Client: The target is the bacterial tRNA threonylcarbamoyladenosine biosynthesis protein TsaB.

Target sequence: MKLLALETATEACSAAVWIDGAVFECYELAPRRHAALILPMIEMVLAEAGLTIHQLDALAVGRGPGAFTGVRIAIGVVQGMAFASDLPVAPISTLAALALGTARETGQTRIAAALDARMGEVYWGTWAVTDEATQWLAEEQVCAPSQVTAPPGEWFGAGSGWTTYSQILSQRLIASGWKGDCYPRAGDVARLAADPGRRSEWLTAEQVRPVYLRNQVVSRS

Starting minibinder: SLKDEMAEILKEHGFDAEDIKIFNEDDTPVLVVYFKDKDSGKTYFFVYDFENDDPEDAFQVFFFDK

In silico complex, binder last:
């Protein structure tokens, strides 16, 4: 199986190719440069893997939650590529990719992923990570850090929300530790998309949508 | 129209574009544009970030030959 994955929903920008368990990734921590970087990164990882777009079996995309403009860049690029190549798209939670990457780096298996959603909120989800799969244990949320929920037990914190709000978040659950300088990566989007159990989730170009957990701005006039 | 605006921008960058298709045009400051250049017959992607005031960072083209 040959997959190309994109992840642009946070300060990190990355593209990756999965080819039969091997991952070729280009990654940069580059706030507000995603539009300038993502196409060159795609070219680089395809060339490194020795592939053209027409040799791929599917695309994969971090569909959010995350930064509005960043999520739209990844979705738009993957829609255009899927349209042009007639490839299906695996939509992957940005928080799931963050959880998997953190688990791989730390050996932790119960991940409380939090991204700083600005405006005093976090994007939040709890994930059990095993060698075989990432299991989502609770609904993804956008809320104040004082309002997050987690199943009982110890959790390892992952992502920028923990850098900003670790003290508040640690009051809501039993934290075994946390690492704030974790970001979702396209390599982990690809790893999740490669799971045969996710094939039923694959979409056409027209069906792919970002996940926005935050609704419209509430105006008070 | 937005397609007319993209065609003008592309002409300024040396492309005589046809078959323009715009993705993610709703409520987003970033457009993803697929087009065919009439002169070369080649297909391109074009990403344009309306909120980025630096044209060099706002503007990327990817050659995609079918």
């Amino acid at each position: 199986m040959k997959l190309l994955a994109l992840e642009t929903a946070t300060e990190a920008c990355s593209a990756a190719v999965w080819i039969d368990g091997a991952v070729f990734e280009c990654y940069e921590l580059a706030p507000r440069r995603h539009a300038a970087l993502i196409l060159p990164m795609i070219e680089m990882v395809l060339a490194e893997a020795g592939l053209t777009i027409h040799q791929l079996d599917a695309l994969a995309v971090g569909r959010g939650p995350g930064a509005f403009t960043g999520v739209r860049i990844a979705i738009g690029v993957v829609q255009g590529m899927a349209f042009a190549s007639d490839l299906p798209v695996a939509p992957i939670s940005t928080l799931a990719a963050l959880a998997l990457g953190t688990a791989r780096e730390t050996g932790q298996t119960r991940i409380a992923a939090a991204l700083d959603a600005r405006m005093g909120e976090v994007y939040w989800g709890t994930w059990a990570v095993t060698d075989e799969a990432t299991q989502w244990l609770a609904e993804e949320q956008v809320c104040a850090p004082s309002q997050v929920t987690a199943p009982p037990g110890e959790w390892f914190g992952a992502g920028s929300g923990w850098t900003t709000y670790s003290q508040i978040l640690s009051q809501r659950l039993i934290a075994s530790g946390w690492k704030g300088d974790c970001y979702p990566r396209a390599g982990d989007v690809a790893r999740l998309a490669a799971d045969p159990g996710r094939r039923s989730e694959w979409l056409t170009a027209e069906q792919v949508r970002p996940v926005y957990l935050r609704n419209q701005v509430v105006s008070r006039s | 129209s937005l397609k007319d605006e993209m065609a003008e921008i592309l002409k300024e960058h040396g492309f005589d574009a046809e078959d323009i298709k715009i993705f993610n045009e709703d409520d987003t400051p970033v457009l993803v544009v697929y087009f065919k250049d009439k002169d070369s017959g080649k297909t391109y992607f074009f990403v344009y970030d309306f909120e980025n005031d630096d044209p060099e960072d706002a503007f990327q083209v990817f050659f995609f030959d079918k």

Consultant: Every structure and effect on binding here is computed rather than measured.

Client: How does a candidate with the binder swaps V32→M and F64→P fare?

Consultant: It is predicted to bind more weakly than the start, which remains the running best. V32 lies against target G76 and V77, and F64 against target I53 and A84. The variant cannot be placed reliably, so crowding by methionine and loss of the aromatic contact are only possible causes.

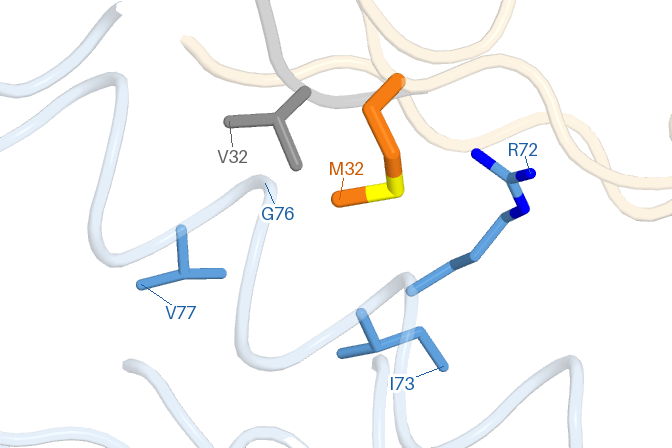
V32→M near target R72, I73, G76 and V77, with the old side chain gray, the new orange and target residues blue. The close-ups each come from a single predicted structure, whose polar contacts are dashed; only those that persist from model to model count as bonds in the text.

Client: What about D57→E with F63→D?

Consultant: The pair is predicted to improve binding greatly, and both swaps enter the running best. Loop residue D57 only grazes target R33 and A36, whereas the longer glutamate forms a salt bridge with R33 and rests on A36. Position 63 skims target E43 either way. Neither swap can be credited alone.

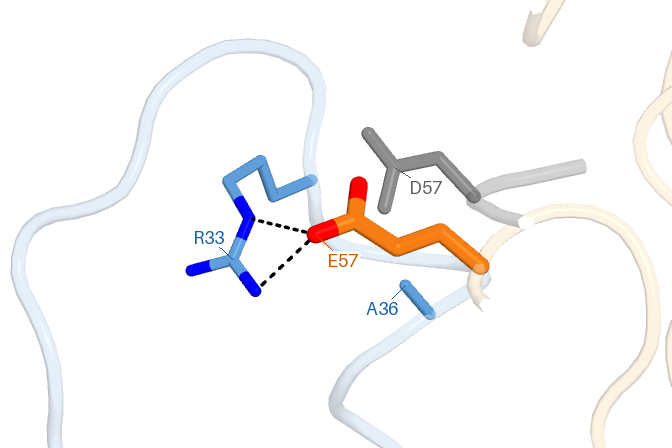
D57→E beside target R33 and A36.

Client: And N24→E?

Consultant: This candidate is expected to be a much weaker binder. Loop residue N24 leans on target R72. Glutamate holds no lasting contact despite its complementary charge, and binder E25 meets R72 instead, suggesting that local fit matters more than charge.

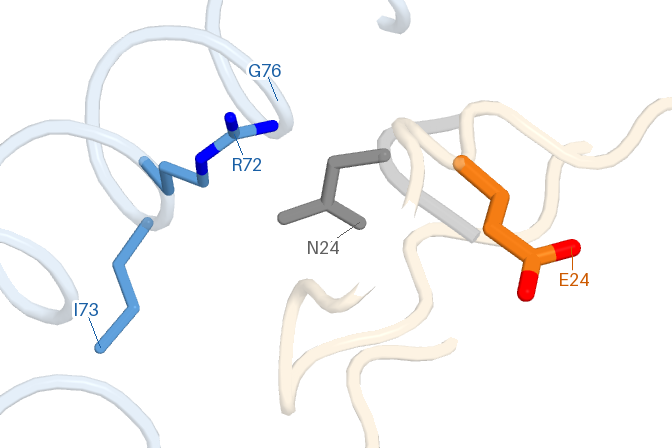
N24→E near target R72, I73 and G76.

Client: What do F45→S and V47→Y do together?

Consultant: They are predicted to be severely damaging. On the binder's second strand, F45 covers target L39, V77, G80 and M81, while V47 meets target A35 and L39. No trustworthy placement emerges for the variant. Serine may remove too much nonpolar surface, or tyrosine may not fit.

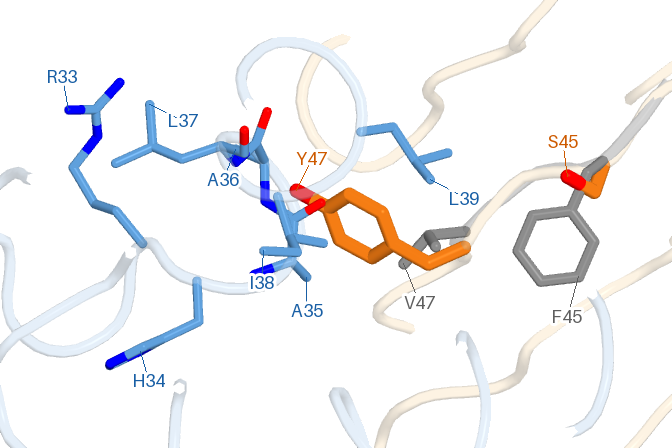
F45→S and V47→Y, overlaid on the earlier design's pose, near target A35, A36 and L39.

Client: How about K66→R, at the binder's C-terminus?

Consultant: It is predicted to be tolerated, with no real gain, so lysine stays. K66 brushes target E43 and T52, while arginine makes a salt bridge with E43. A charge pair at a mobile chain end may be worth little.

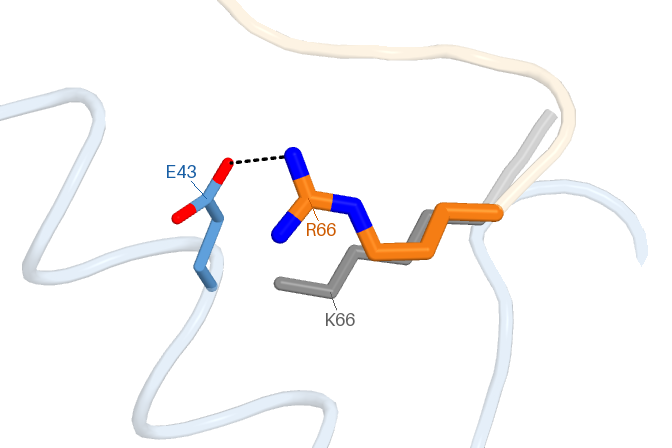
K66→R beside target E43.

Client: And Q60→I, on the third strand?

Consultant: That candidate is inferior by the score. Glutamine touches target A36, and isoleucine also reaches L39 and P40. However, binder D49 leaves target A35, binder F62 leaves target L46, and binder F64 loses its backbone hydrogen bond to target H54. The local gain may cost fit elsewhere.

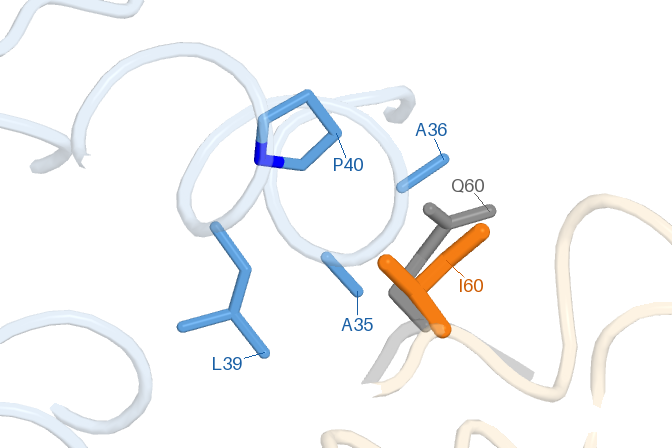
Q60→I near target A35, A36, L39 and P40.

Client: What if D26→N accompanies K66→R?

Consultant: The combination is predicted to impair binding. Asparagine loses D26's faint contact with target R72, and arginine only skims target E43 and T52. Since K66→R alone is neutral, suspicion falls on removing the negative charge near R72.

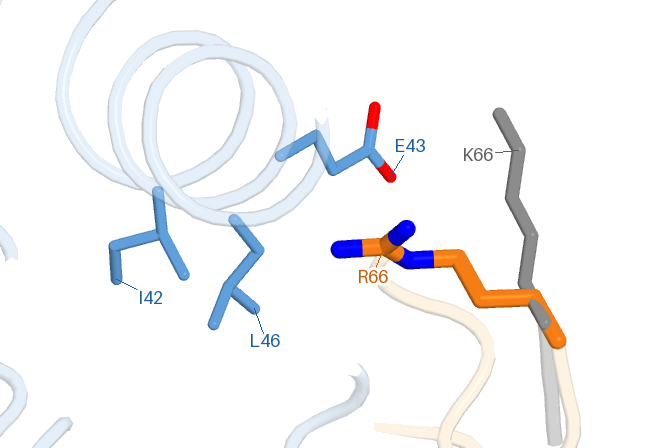
K66→R near target I42, E43 and L46.

Client: What happens with V47→W and D49→Y?

Consultant: Binding is predicted to be far weaker. Both original second-strand residues sit against target A35, and V47 also meets L39. Two large rings may overfill the space beside that helix, though the variant's position is too uncertain to tell.

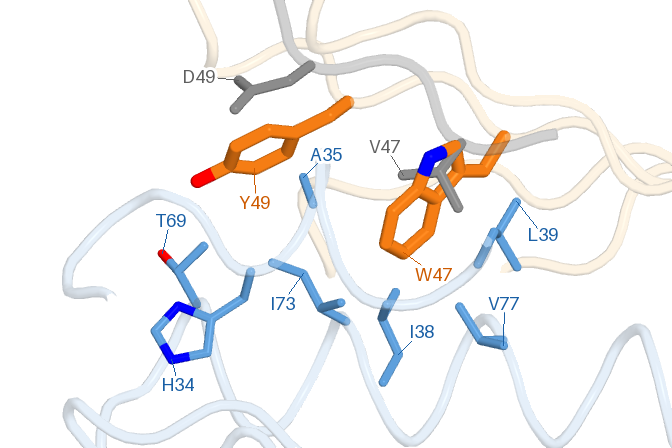
V47→W and D49→Y near target A35, L39, T69 and I73.

Client: And N24→W?

Consultant: It is far inferior by the score. Tryptophan gives up the contact with target R72 and finds no stable replacement, while binder contacts with target A35 and V77 are also lost. As with glutamate, the loop may need asparagine's compact shape.

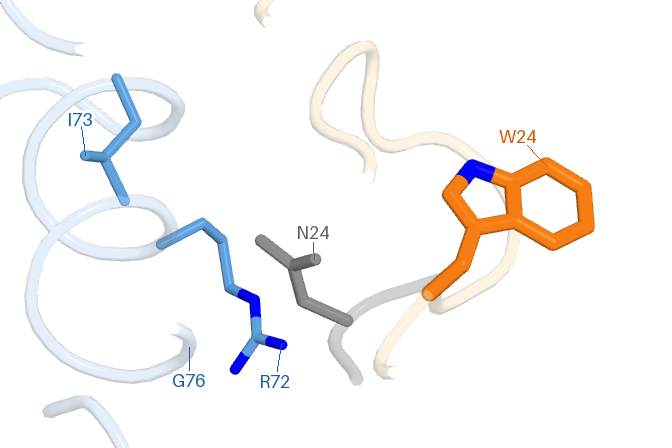
N24→W near target R72, I73 and G76.

Client: How does V32→I compare?

Consultant: The swap is predicted to be tolerated, without benefit, and valine stays. Both branched side chains reach from the first strand to target G76 and V77, so there seems to be room for the extra carbon.

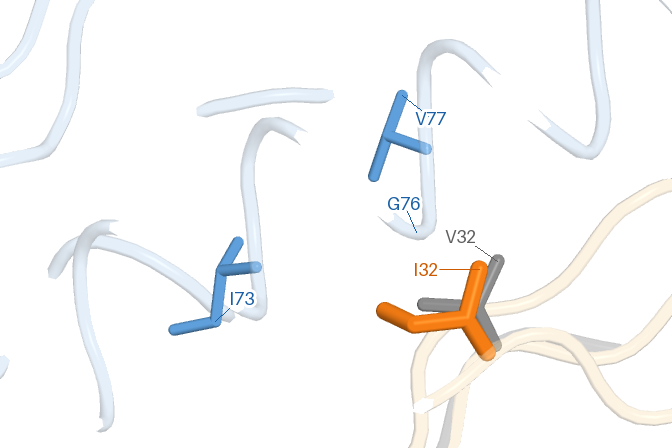
V32→I beside target I73, G76 and V77.

Client: What about F23→M with E57→D?

Consultant: This is expected to be a much weaker binder. Loop residue F23 lies across target Q79, G80 and F83; methionine picks up G76 but loses F83. Aspartate retains the salt bridge with target R33 but leaves A36. Either loss could contribute.

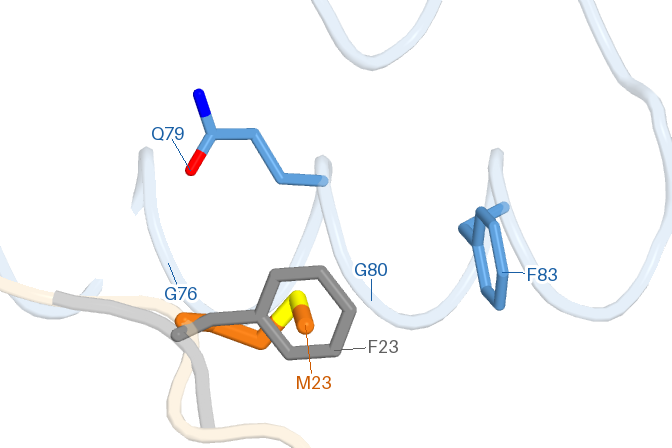
F23→M near target G76, Q79, G80 and F83.

Client: And F45→L?

Consultant: This candidate is predicted to bind much more tightly and becomes the running best. Leucine keeps target V77, G80 and M81 while releasing L39. Binder F23 now reaches target G76, and binder Q60 reaches target P40. A smaller, still hydrophobic side chain may let the sheet settle closer.

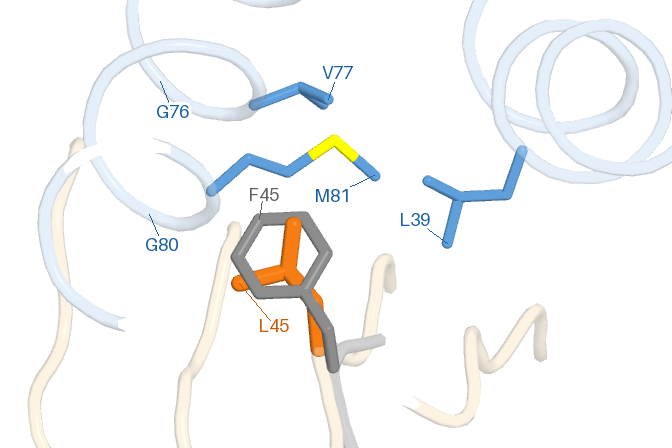
F45→L among target L39, V77, G80 and M81.

Client: What does F62→S do?

Consultant: It is predicted to impair binding. From the third strand, F62 spans target L39, I42, E43, L46, I53 and M81. Serine keeps only L39 and E43, and its new hydrogen bond to E43 apparently cannot repay the lost hydrophobic burial.

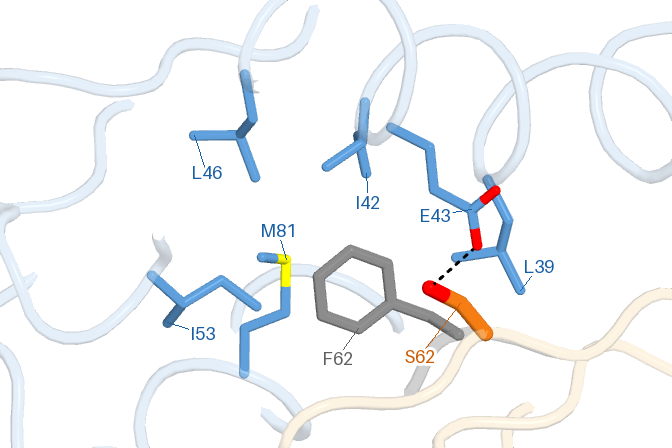
F62→S among target L39, I42, E43, L46, I53 and M81.

Client: How about F23→P with D49→K?

Consultant: Together they are predicted to be highly damaging. Proline retains target Q79 but loses G76, G80 and F83, while lysine meets target A35 more fully than aspartate does. Losing the aromatic ring is a plausible cause, but the swaps are not separated.

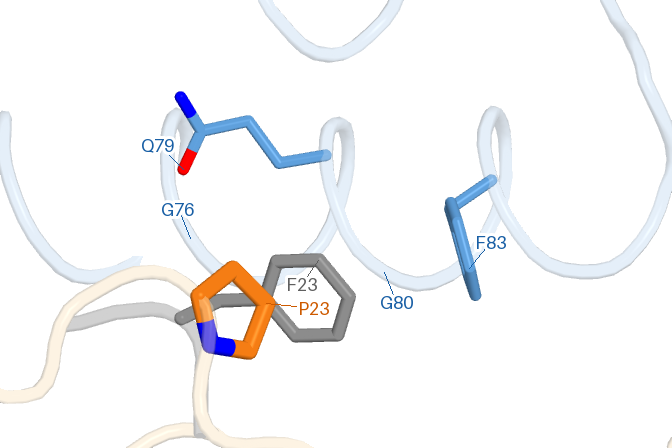
F23→P near target G76, Q79, G80 and F83.

Client: And F23→Q with V32→S?

Consultant: The candidate is predicted to bind more weakly. Glutamine keeps F23's other contacts but loses target F83, and serine keeps target G76 but loses V77. Each replaces a hydrophobic contact with a polar group, so both may contribute.

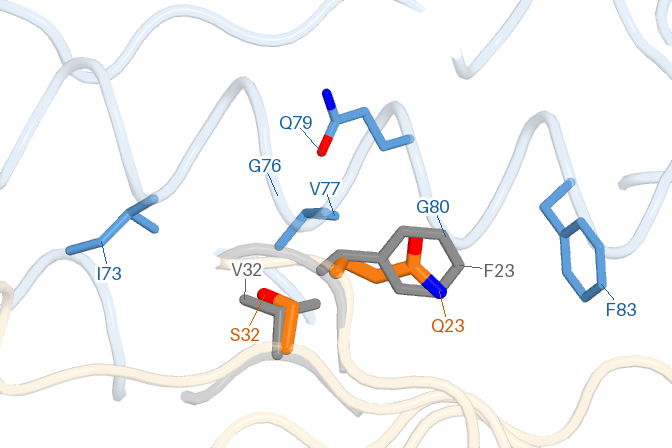
F23→Q and V32→S near target G76, V77, Q79, G80 and F83.

Client: What about F23→W?

Consultant: It is about level by the score, so phenylalanine stays. Tryptophan drops target G76 but holds Q79, G80 and F83, while binder N24 and D27 gain polar contacts with target R72. This fits a preference for an aromatic ring beside target F83.

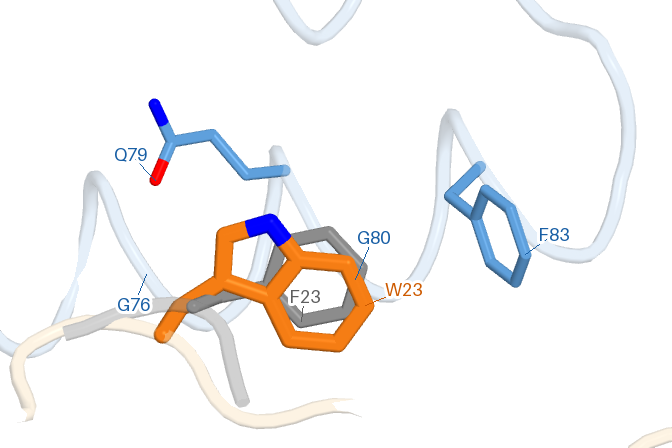
F23→W near target G76, Q79, G80 and F83.

Client: And F46→V, on the second strand?

Consultant: The swap is predicted to be advantageous and joins the running best. F46 has no persistent contact with the target, and valine only grazes target L39, so the contacts do not explain the gain.

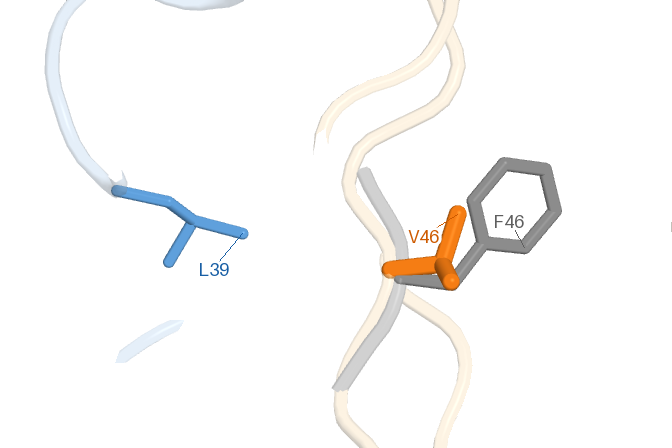
F46→V near target L39.

Client: How does D26→E fare?

Consultant: Predicted binding is essentially unchanged, and aspartate stays. Both residues hydrogen-bond to target R72 through the backbone. Glutamate adds a salt bridge to it, perhaps offset by the cost of ordering a longer side chain.

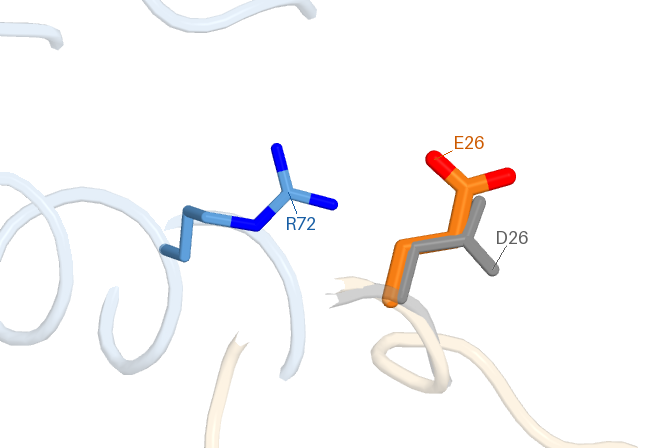
D26→E beside target R72.

Client: Which design is best overall?

Consultant: The one carrying F45→L, F46→V, D57→E and F63→D. It is predicted to bind far more tightly than the start, with a confidently modelled interface.

Final sequence: SLKDEMAEILKEHGFDAEDIKIFNEDDTPVLVVYFKDKDSGKTYLVVYDFENDDPEEAFQVFDFDK

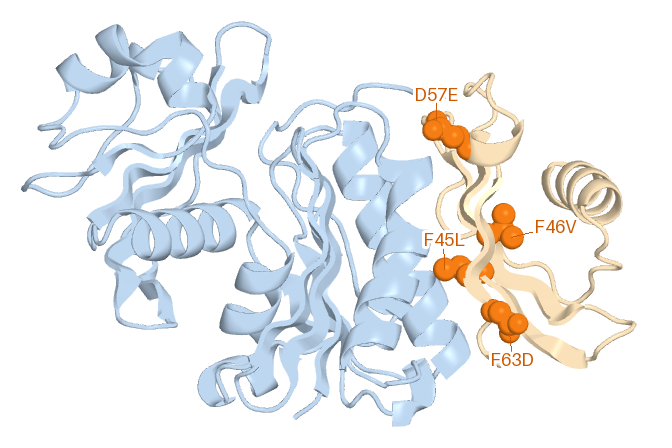
The final complex, with the target pale blue, the binder pale orange and side chains that differ from the start as orange spheres.

Client: So what does this target want from a binder?

Consultant: The predictions favor a sheet that lays well-sized hydrophobic side chains against the target's helices. That means valine or isoleucine at binder position 32 against target G76 and V77, leucine at 45 against target V77, G80 and M81, and phenylalanine at 62 in the patch around target I42, L46 and I53. Valine is preferred to phenylalanine at 46, for unclear reasons, and glutamine to isoleucine at 60.

In the loops, they favor asparagine at 24 beside target R72. With less certainty, because the evidence comes largely from paired swaps, they favor an aromatic ring at 23 beside target F83, glutamate at 57 near target R33 and A36, and keeping binder D26, V47 and F64.

They argue against serine at the hydrophobic positions, proline at 23 or 64, and large rings at 47 and 49 together. Extra salt bridges from binder positions 26 or 66 bring no predicted gain.